The target was the lipid/polyisoprenoid-binding YceI-like domain-containing protein.

Target sequence: MKRTSLLLAAALLAAAPAFAASQKIDTSKSFIRFVSKQMNVPVEGKFKKFEGNVDFDPKKPEAAKAEFEVELGSIDMGSPEGETEAVRPLWFNTAQFPKAKFVAATVKAAGPNKYEAAGALTIKGISQNITTSFTLNDASGTRTVEGTFTLKRLQFKIGEKQWADTETVADDVLVKYRFVLPL

Starting minibinder sequence: SIAEVEFIKEQIRKLYRKERRTKAELASEHPKEPPKKLRGKIDAVQFSILVLKQVLRKAEAAL

Computed backbone of the complex, before any changes:
């Protein structure tokens, strides 16, 4: 190799430190919960295993980066029978699609300590754009992000065929989340 | 609340009636739908009953 090529390679290696700082959420202080209605009865559940990486500056929300992954097999509905059904092919089909993923695309301010995010949510290999409003609370060296959004389960083919009748299981699913970040 | 408990019980009764009707159709000489589809509907109703029974137990414990 010519000496000029070696110097360029060395400069590239020396210039490759981390390009963006992102923080992993503290899963032990965070949650992802949902409410689904069956026969108009609210049914609550949660996912016990998830990860998130967030690069967020409240002063520059448009530069935010966030990715979350949820292990769908970690579903807890307080019912072993319900949890077993939820992972089957007509529902999450976790044998083929073990994780849901959200990737933020845009974030903007929506008031004091209030923000709106939009991004791609992928479940069962199907991506849908979702929007969510969240609040920010910084206290005691931590940042708490809390918000909600509604998804339409049939857009992801969750509960197909005999489950497509929304009178038995509603199409709307309310998702509630709290993500805790160290400051 | 007592009203929430009675509402949940009513929805479970509706689901049991749907289960019985669907099982009767599956057992009939000339079902109006393919047996695989009917078995799927029975599975769906049975799943919903199990879920609502759990919700009922929680609502009763909160009285």
């Amino acid at each position: 190799m010519k000496r000029t090529s070696l110097l360029l390679a060395a400069a590239l290696l020396a210039a490759a430190p981390a390009f963006a700082a992102s923080q992993k959420i503290d899963t032990s202080k965070s949650f992802i919960r949902f409410v689904s209605k069956q026969m108009n009865v609210p049914v609550e559940g949660k996912f016990k295993k998830f990860e998130g990486n967030v690069d967020f500056d409240p002063k520059k929300p448009e530069a935010a980066k966030a990715e979350f992954e949820v292990e769908l097999g970690s579903i807890d509905m307080g019912s072993p029978e319900g949890e077993t059904e939820a992972v089957r092919p007509l529902w999450f089909n976790t044998a083929q699609f073990p994780k849901a993923k959200f990737v933020a695309a845009t974030v903007k301010a929506a008031g004091p300590n209030k923000y709106e995010a939009a991004g791609a949510l992928t479940i069962k290999g199907i991506s849908q754009n979702i929007t969510t409003s969240f609040t920010l609370n910084d206290a005691s060296g931590t940042r708490t992000v809390e918000g909600t959004f509604t998804l339409k389960r049939l857009q992801f083919k969750i509960g197909e065929k005999q489950w497509a009748d929304t009178e038995t299981v509603a199409d709307d699913v309310l998702v509630k989340y709290r993500f805790v970040l160290p400051l | 609340s007592i009203a929430e408990v009675e509402f949940i019980k009513e929805q479970i009764r509706k689901l049991y009636r749907k289960e019985r009707r669907t099982k009767a159709e599956l057992a009939s000489e000339h079902p109006k739908e393919p047996p695989k589809k009917l078995r799927g509907k029975i599975d769906a109703v049975q799943f919903s009953i199990l879920v609502l029974k759990q919700v009922l137990r929680k609502a009763e414990a909160a009285l």

All structures and binding effects here were computed, not measured.

## Variant 1: V45Y

We begin on the binder's second helix with V45Y, where Val45 had no consistent contact with the target. This variant was predicted to outperform the starting design in binding, and it became the current lead. Tyr45 only grazed target Thr168, but binder Lys18 gained a salt bridge to target Glu167, so the benefit may have been partly indirect.

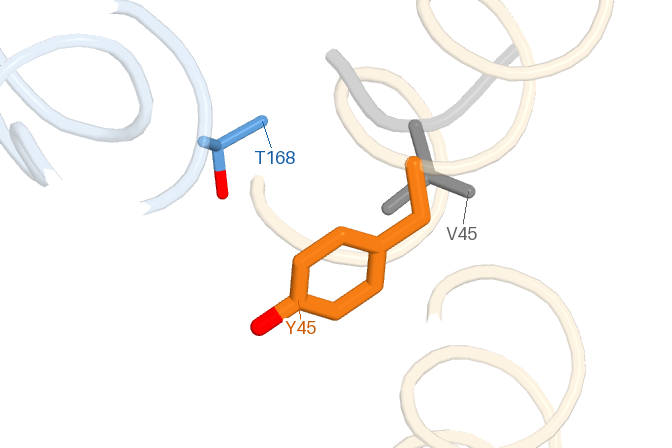
V45Y, with the old side chain in gray, the new one in orange and target Thr168 in blue. Each close-up shows one of several predicted models, with close polar atoms joined by dashes; the text goes by what most predictions agree on, which may be fewer bonds.

## Variant 2: L52F

L52F replaced a second-helix leucine that rested against target Met39 and Val41. With this substitution, the binder was expected to bind far less strongly than the current lead. It could not be placed reliably on the target, perhaps because a rigid ring did not fit where leucine had.

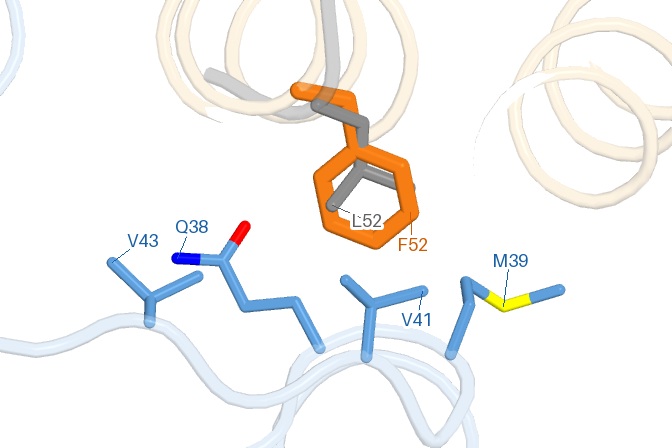
L52F near target Gln38, Met39, Val41 and Val43.

## Variant 3: Q11I

On the first helix, Q11I changed a glutamine that also lay against target Met39 and Val41. The predicted effect on binding was strongly unfavorable. Ile11 kept both partners, but binder Leu52 lost contact with target Met39. Branching close to the backbone may have disturbed the neighboring packing.

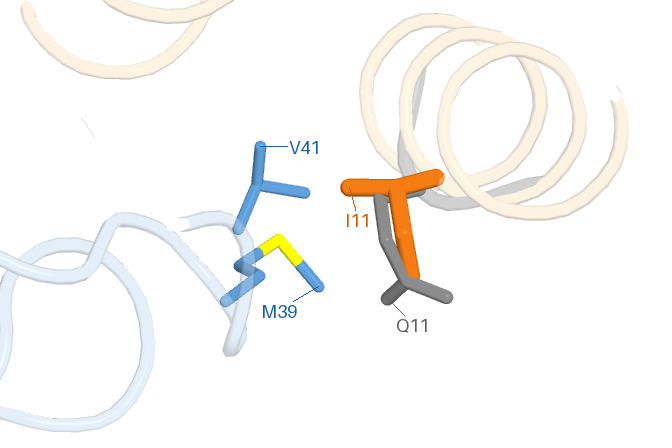
Q11I beside target Met39 and Val41.

## Variant 4: V55A

V55A shortened a second-helix valine that lightly touched target Val41, Pro42 and Val43. The variant underperformed the current lead in modelled binding. Ala55 brushed only Val41, while target Gln38 gained contact with binder Leu52 and lost its hydrogen bond to binder Ser48. Even valine's light contacts may have helped seat the helix.

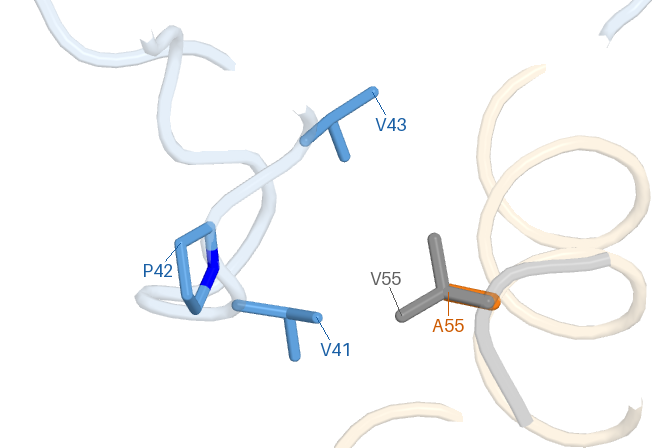
V55A with target Val41, Pro42 and Val43.

## Variant 5: Q11F

Q11F put an aromatic ring in place of the glutamine contacting target Met39 and Val41. So edited, the binder was predicted to bind far less strongly than the current lead. No dependable bound arrangement emerged, and the ring's bulk or the loss of the polar amide could have been responsible.

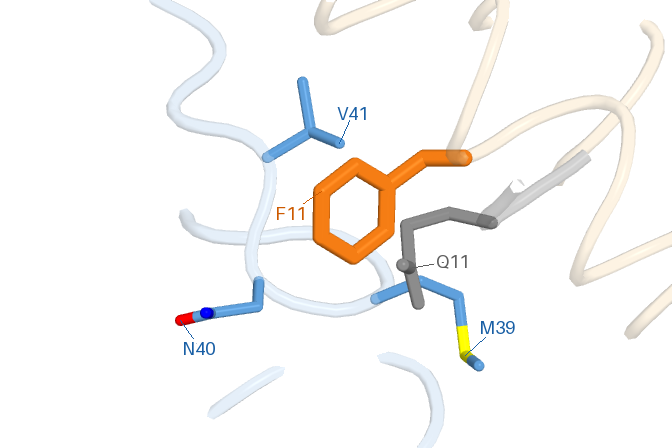
Q11F near target Met39, Asn40 and Val41.

## Variant 6: Q11L

Q11L exchanged that same glutamine, next to target Met39 and Val41, for a similarly sized hydrophobic residue. The computed effect on binding was strongly unfavorable, and the binder's placement was uncertain. Since isoleucine, phenylalanine and leucine all fared poorly, shape alone seemed an incomplete explanation. Glutamine's polar tip probably mattered, even beside hydrophobic partners.

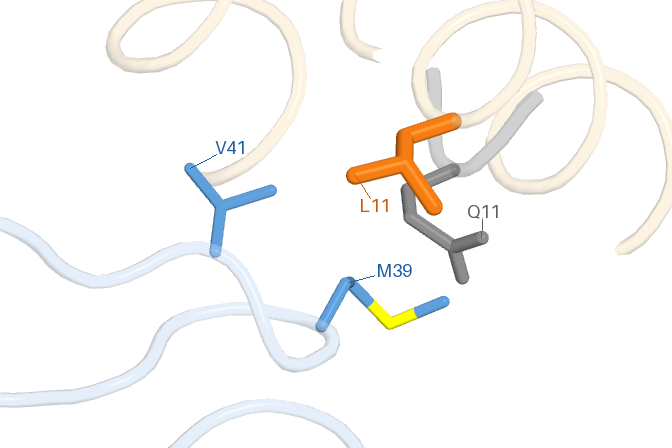
Q11L beside target Met39 and Val41.

## Variant 7: K14W

K14W replaced a first-helix lysine that leaned on target Met39. This variant fell far below the current lead in predicted binding. Trp14 still met Met39, but the hydrogen bond between binder Ser48 and target Gln38 disappeared. The large ring may have shifted the binder, or the lost positive charge may have mattered near target Glu167.

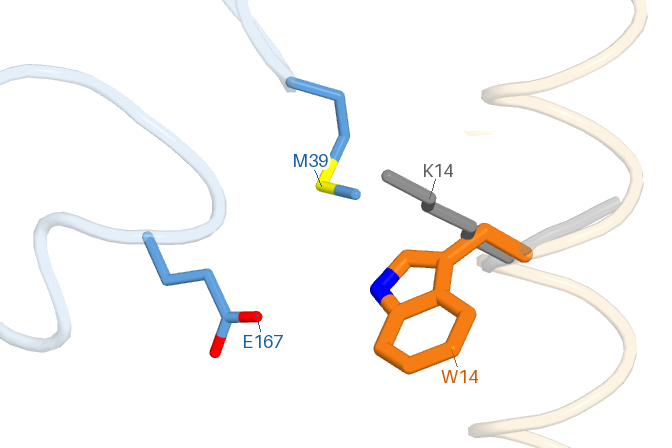
K14W with target Met39 and Glu167.

## Variant 8: G40A

G40A added a methyl group to a second-helix glycine that just reached target Gln162. The binder was expected to bind about as strongly as the current lead, and the substitution was not kept. Ala40 made fuller contact with Gln162, apparently too small a gain to matter.

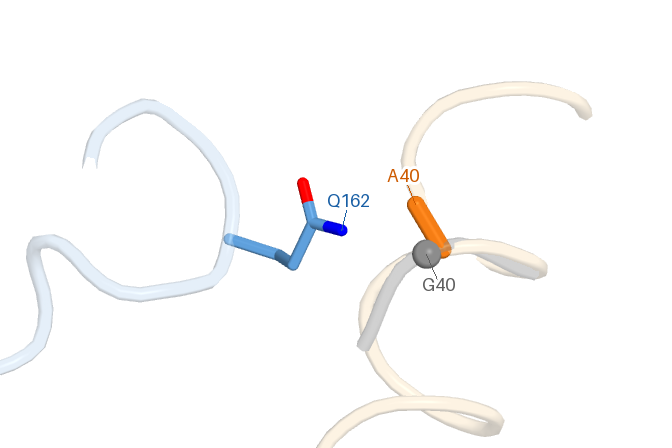
G40A beside target Gln162.

## Variant 9: F47H

F47H changed a second-helix phenylalanine lying against target Glu81, Gly82, Glu85 and Trp163. The predicted effect on binding was favorable, and F47H joined V45Y in the current lead. His47 retained contact with Glu81, Glu85 and Trp163. A smaller ring capable of hydrogen bonding probably suited the glutamates better while still offering the tryptophan a flat surface.

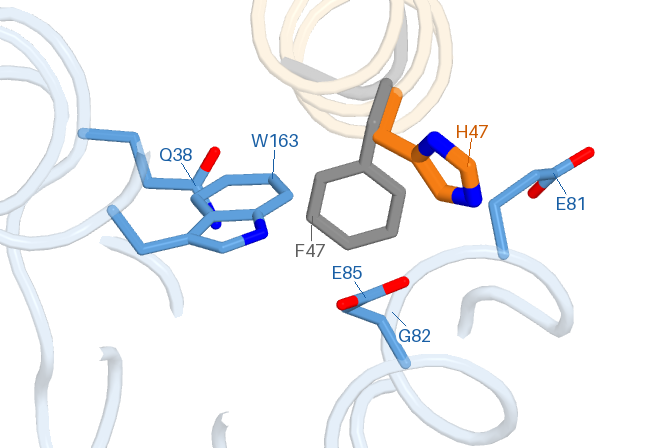
F47H among target Gln38, Glu81, Gly82, Glu85 and Trp163.

## Variant 10: F7M

Back on the first helix, F7M replaced a phenylalanine that covered target Asn40 and Val41. The variant was predicted to underperform the current lead in binding. Met7 made no lasting contact with the target, suggesting that a flexible chain could not stand in for the broad ring.

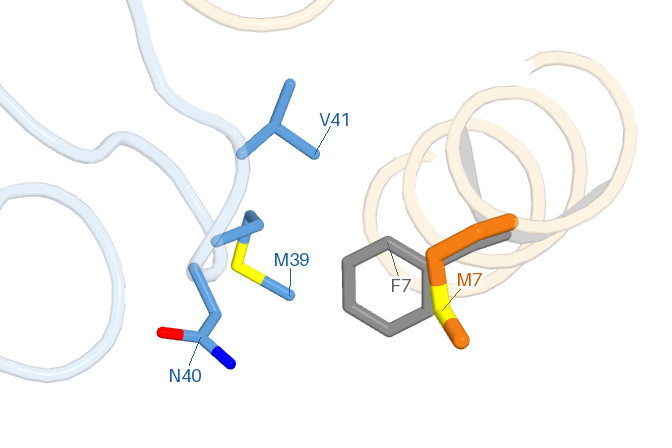
F7M near target Met39, Asn40 and Val41.

## Variant 11: S48A

S48A removed the hydroxyl through which Ser48, on the binder's second helix, hydrogen-bonded to target Gln38. Binding was expected to stay about as strong, and the current lead kept its serine. Ala48 lightly touched target Gln38 and Thr168. The hydrogen bond thus seemed dispensable, at least with a small replacement.

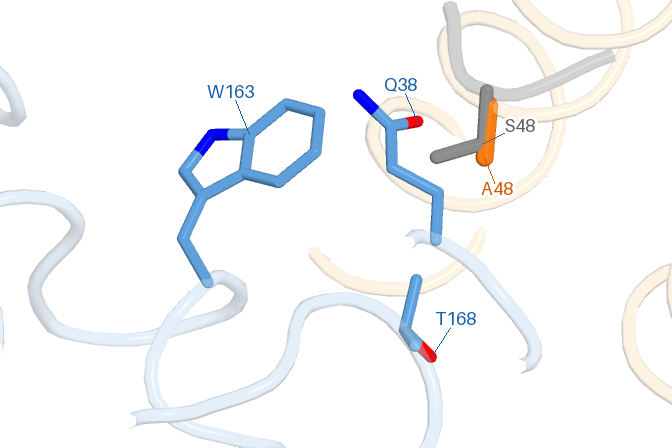
S48A with target Gln38, Trp163 and Thr168.

## Variant 12: S48R

S48R put a long, charged side chain where serine had bonded to target Gln38. The computed effect on binding was strongly unfavorable. There was no trustworthy complex from which to read contacts, but arginine was plausibly too large for the space.

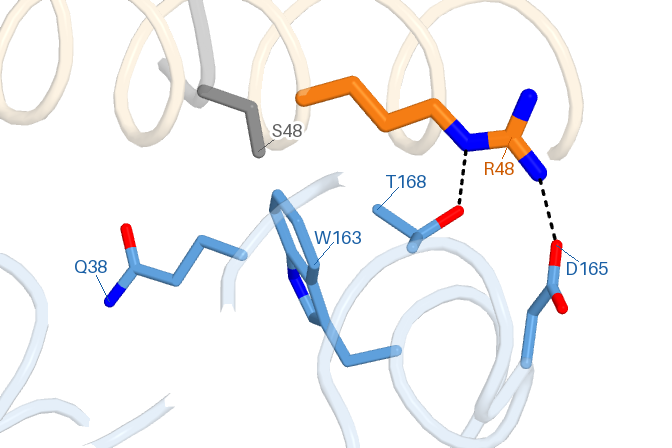
S48R near target Gln38, Trp163, Asp165 and Thr168.

## Variant 13: K41R

K41R altered a second-helix lysine that skimmed target Gln162. This variant roughly matched the current lead in predicted binding and was not carried forward. Arg41 touched Gln162 just as lightly, so swapping positive residues at this fringe position apparently changed little.

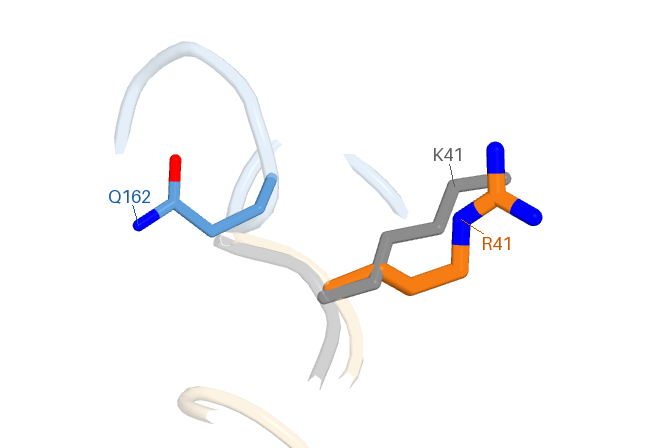
K41R beside target Gln162.

## Variant 14: L15W

L15W enlarged a first-helix leucine that sat against target Met39. With it, the binder was predicted to bind less strongly than the current lead. Trp15 reached target Met39, Glu167 and Thr168. Meanwhile, Met39 traded binder Gln11 and Lys14 for binder Tyr45, Ser48 and Ile49, and Ser48 lost its hydrogen bond to target Gln38. The extra reach seemed to come at the price of a poorer arrangement around Met39.

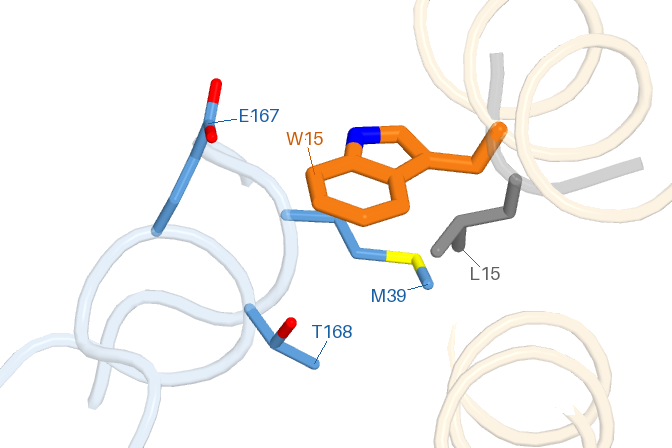
L15W with target Met39, Glu167 and Thr168.

## Variant 15: F7I

F7I put a branched side chain in place of the ring on target Asn40 and Val41. The modelled effect on binding was unfavorable. Like methionine, Ile7 failed to hold contact with the target, which suggested that hydrophobicity was not enough without phenylalanine's shape.

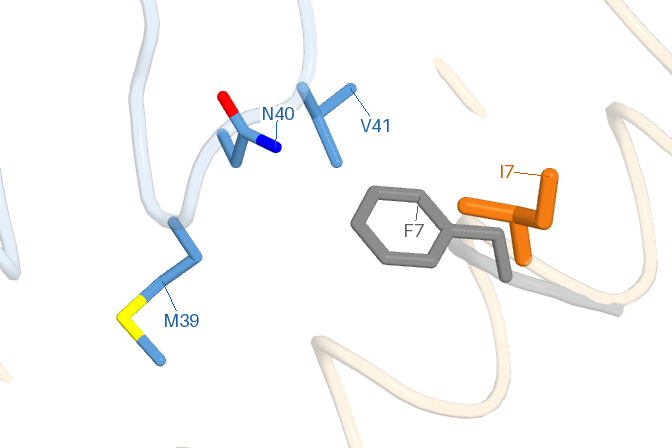
F7I near target Met39, Asn40 and Val41.

## Variant 16: A44M

A44M lengthened a second-helix alanine nestled against target Gln162 and Trp163. The variant outperformed the current lead in predicted binding and took its place. Met44 kept both contacts and added target Thr168, probably because its flexible chain filled space that alanine had left empty.

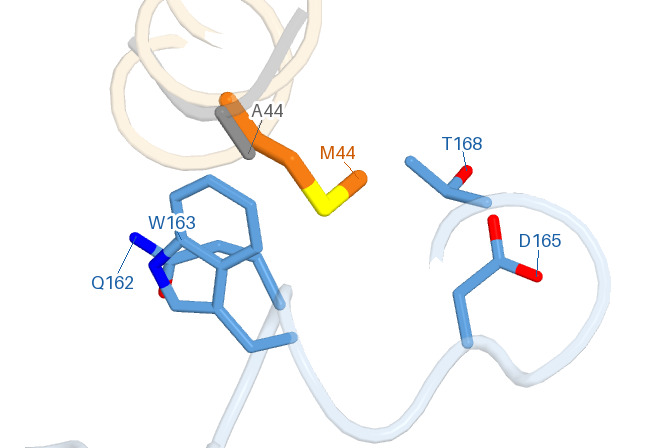
A44M among target Gln162, Trp163, Asp165 and Thr168.

## Variant 17: S48Q

S48Q exchanged the serine bonded to target Gln38 for a longer polar residue. The binder was then expected to bind far less strongly than the current lead. Yet Gln48 preserved the hydrogen bond and pressed against target Gln38, Trp163 and Thr168. Those contacts alone did not explain the loss, though crowding would fit a position that tolerated alanine and rejected arginine.

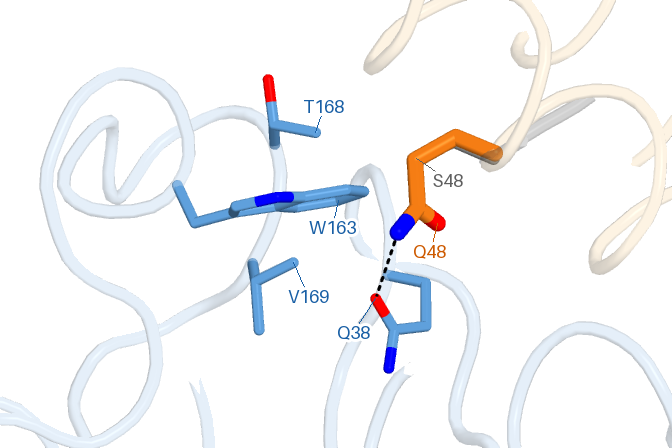
S48Q with target Gln38, Trp163, Thr168 and Val169.

## The overall picture

The best design was variant 16, carrying V45Y/F47H/A44M. It was predicted to bind far better than the start, and its interface was modelled with confidence.

Final sequence: SIAEVEFIKEQIRKLYRKERRTKAELASEHPKEPPKKLRGKIDMYQHSILVLKQVLRKAEAAL

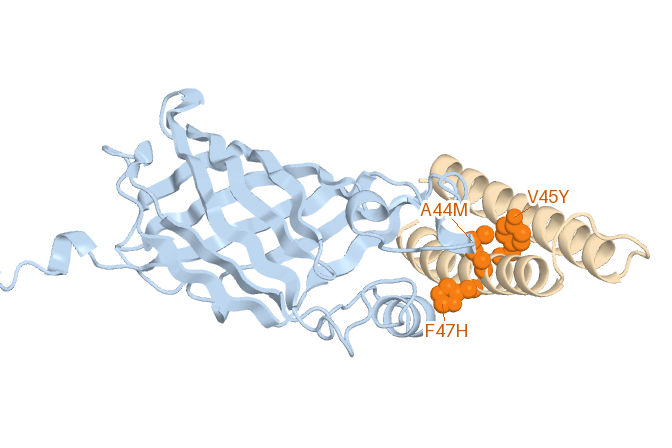
The final complex, with the target in pale blue, the binder in pale orange and the side chains that differ from the start as orange spheres.

So what did this target want? Along its stretch from Gln38 to Val43, the predictions favored close, largely hydrophobic packing from binder Phe7, Ile8, Gln11, Lys14, Leu15, Val51 and Leu52. Among the residues compared, they preferred an aromatic ring at binder position 7, polar glutamine at 11, lysine at 14, leucines at 15 and 52, and valine at 55. Binder Lys18 also contacted target Met39 and paired with target Glu167, a salt bridge that appeared with tyrosine at 45.

Around target Trp163, the predictions favored flexible methionine at binder position 44, a small residue at 48 and a polar ring at 47. In the final model, His47 hydrogen-bonded to the backbone of target Glu81, a residue also engaged by binder Leu50 and Gln54. Conservative substitutions at binder positions 40 and 41 made little difference.

The predictions argued against hydrophobic replacements at 11, bulky aromatics at 14, 15 or 52, long side chains at 48, trimming 55 to alanine, and giving up the ring at 7.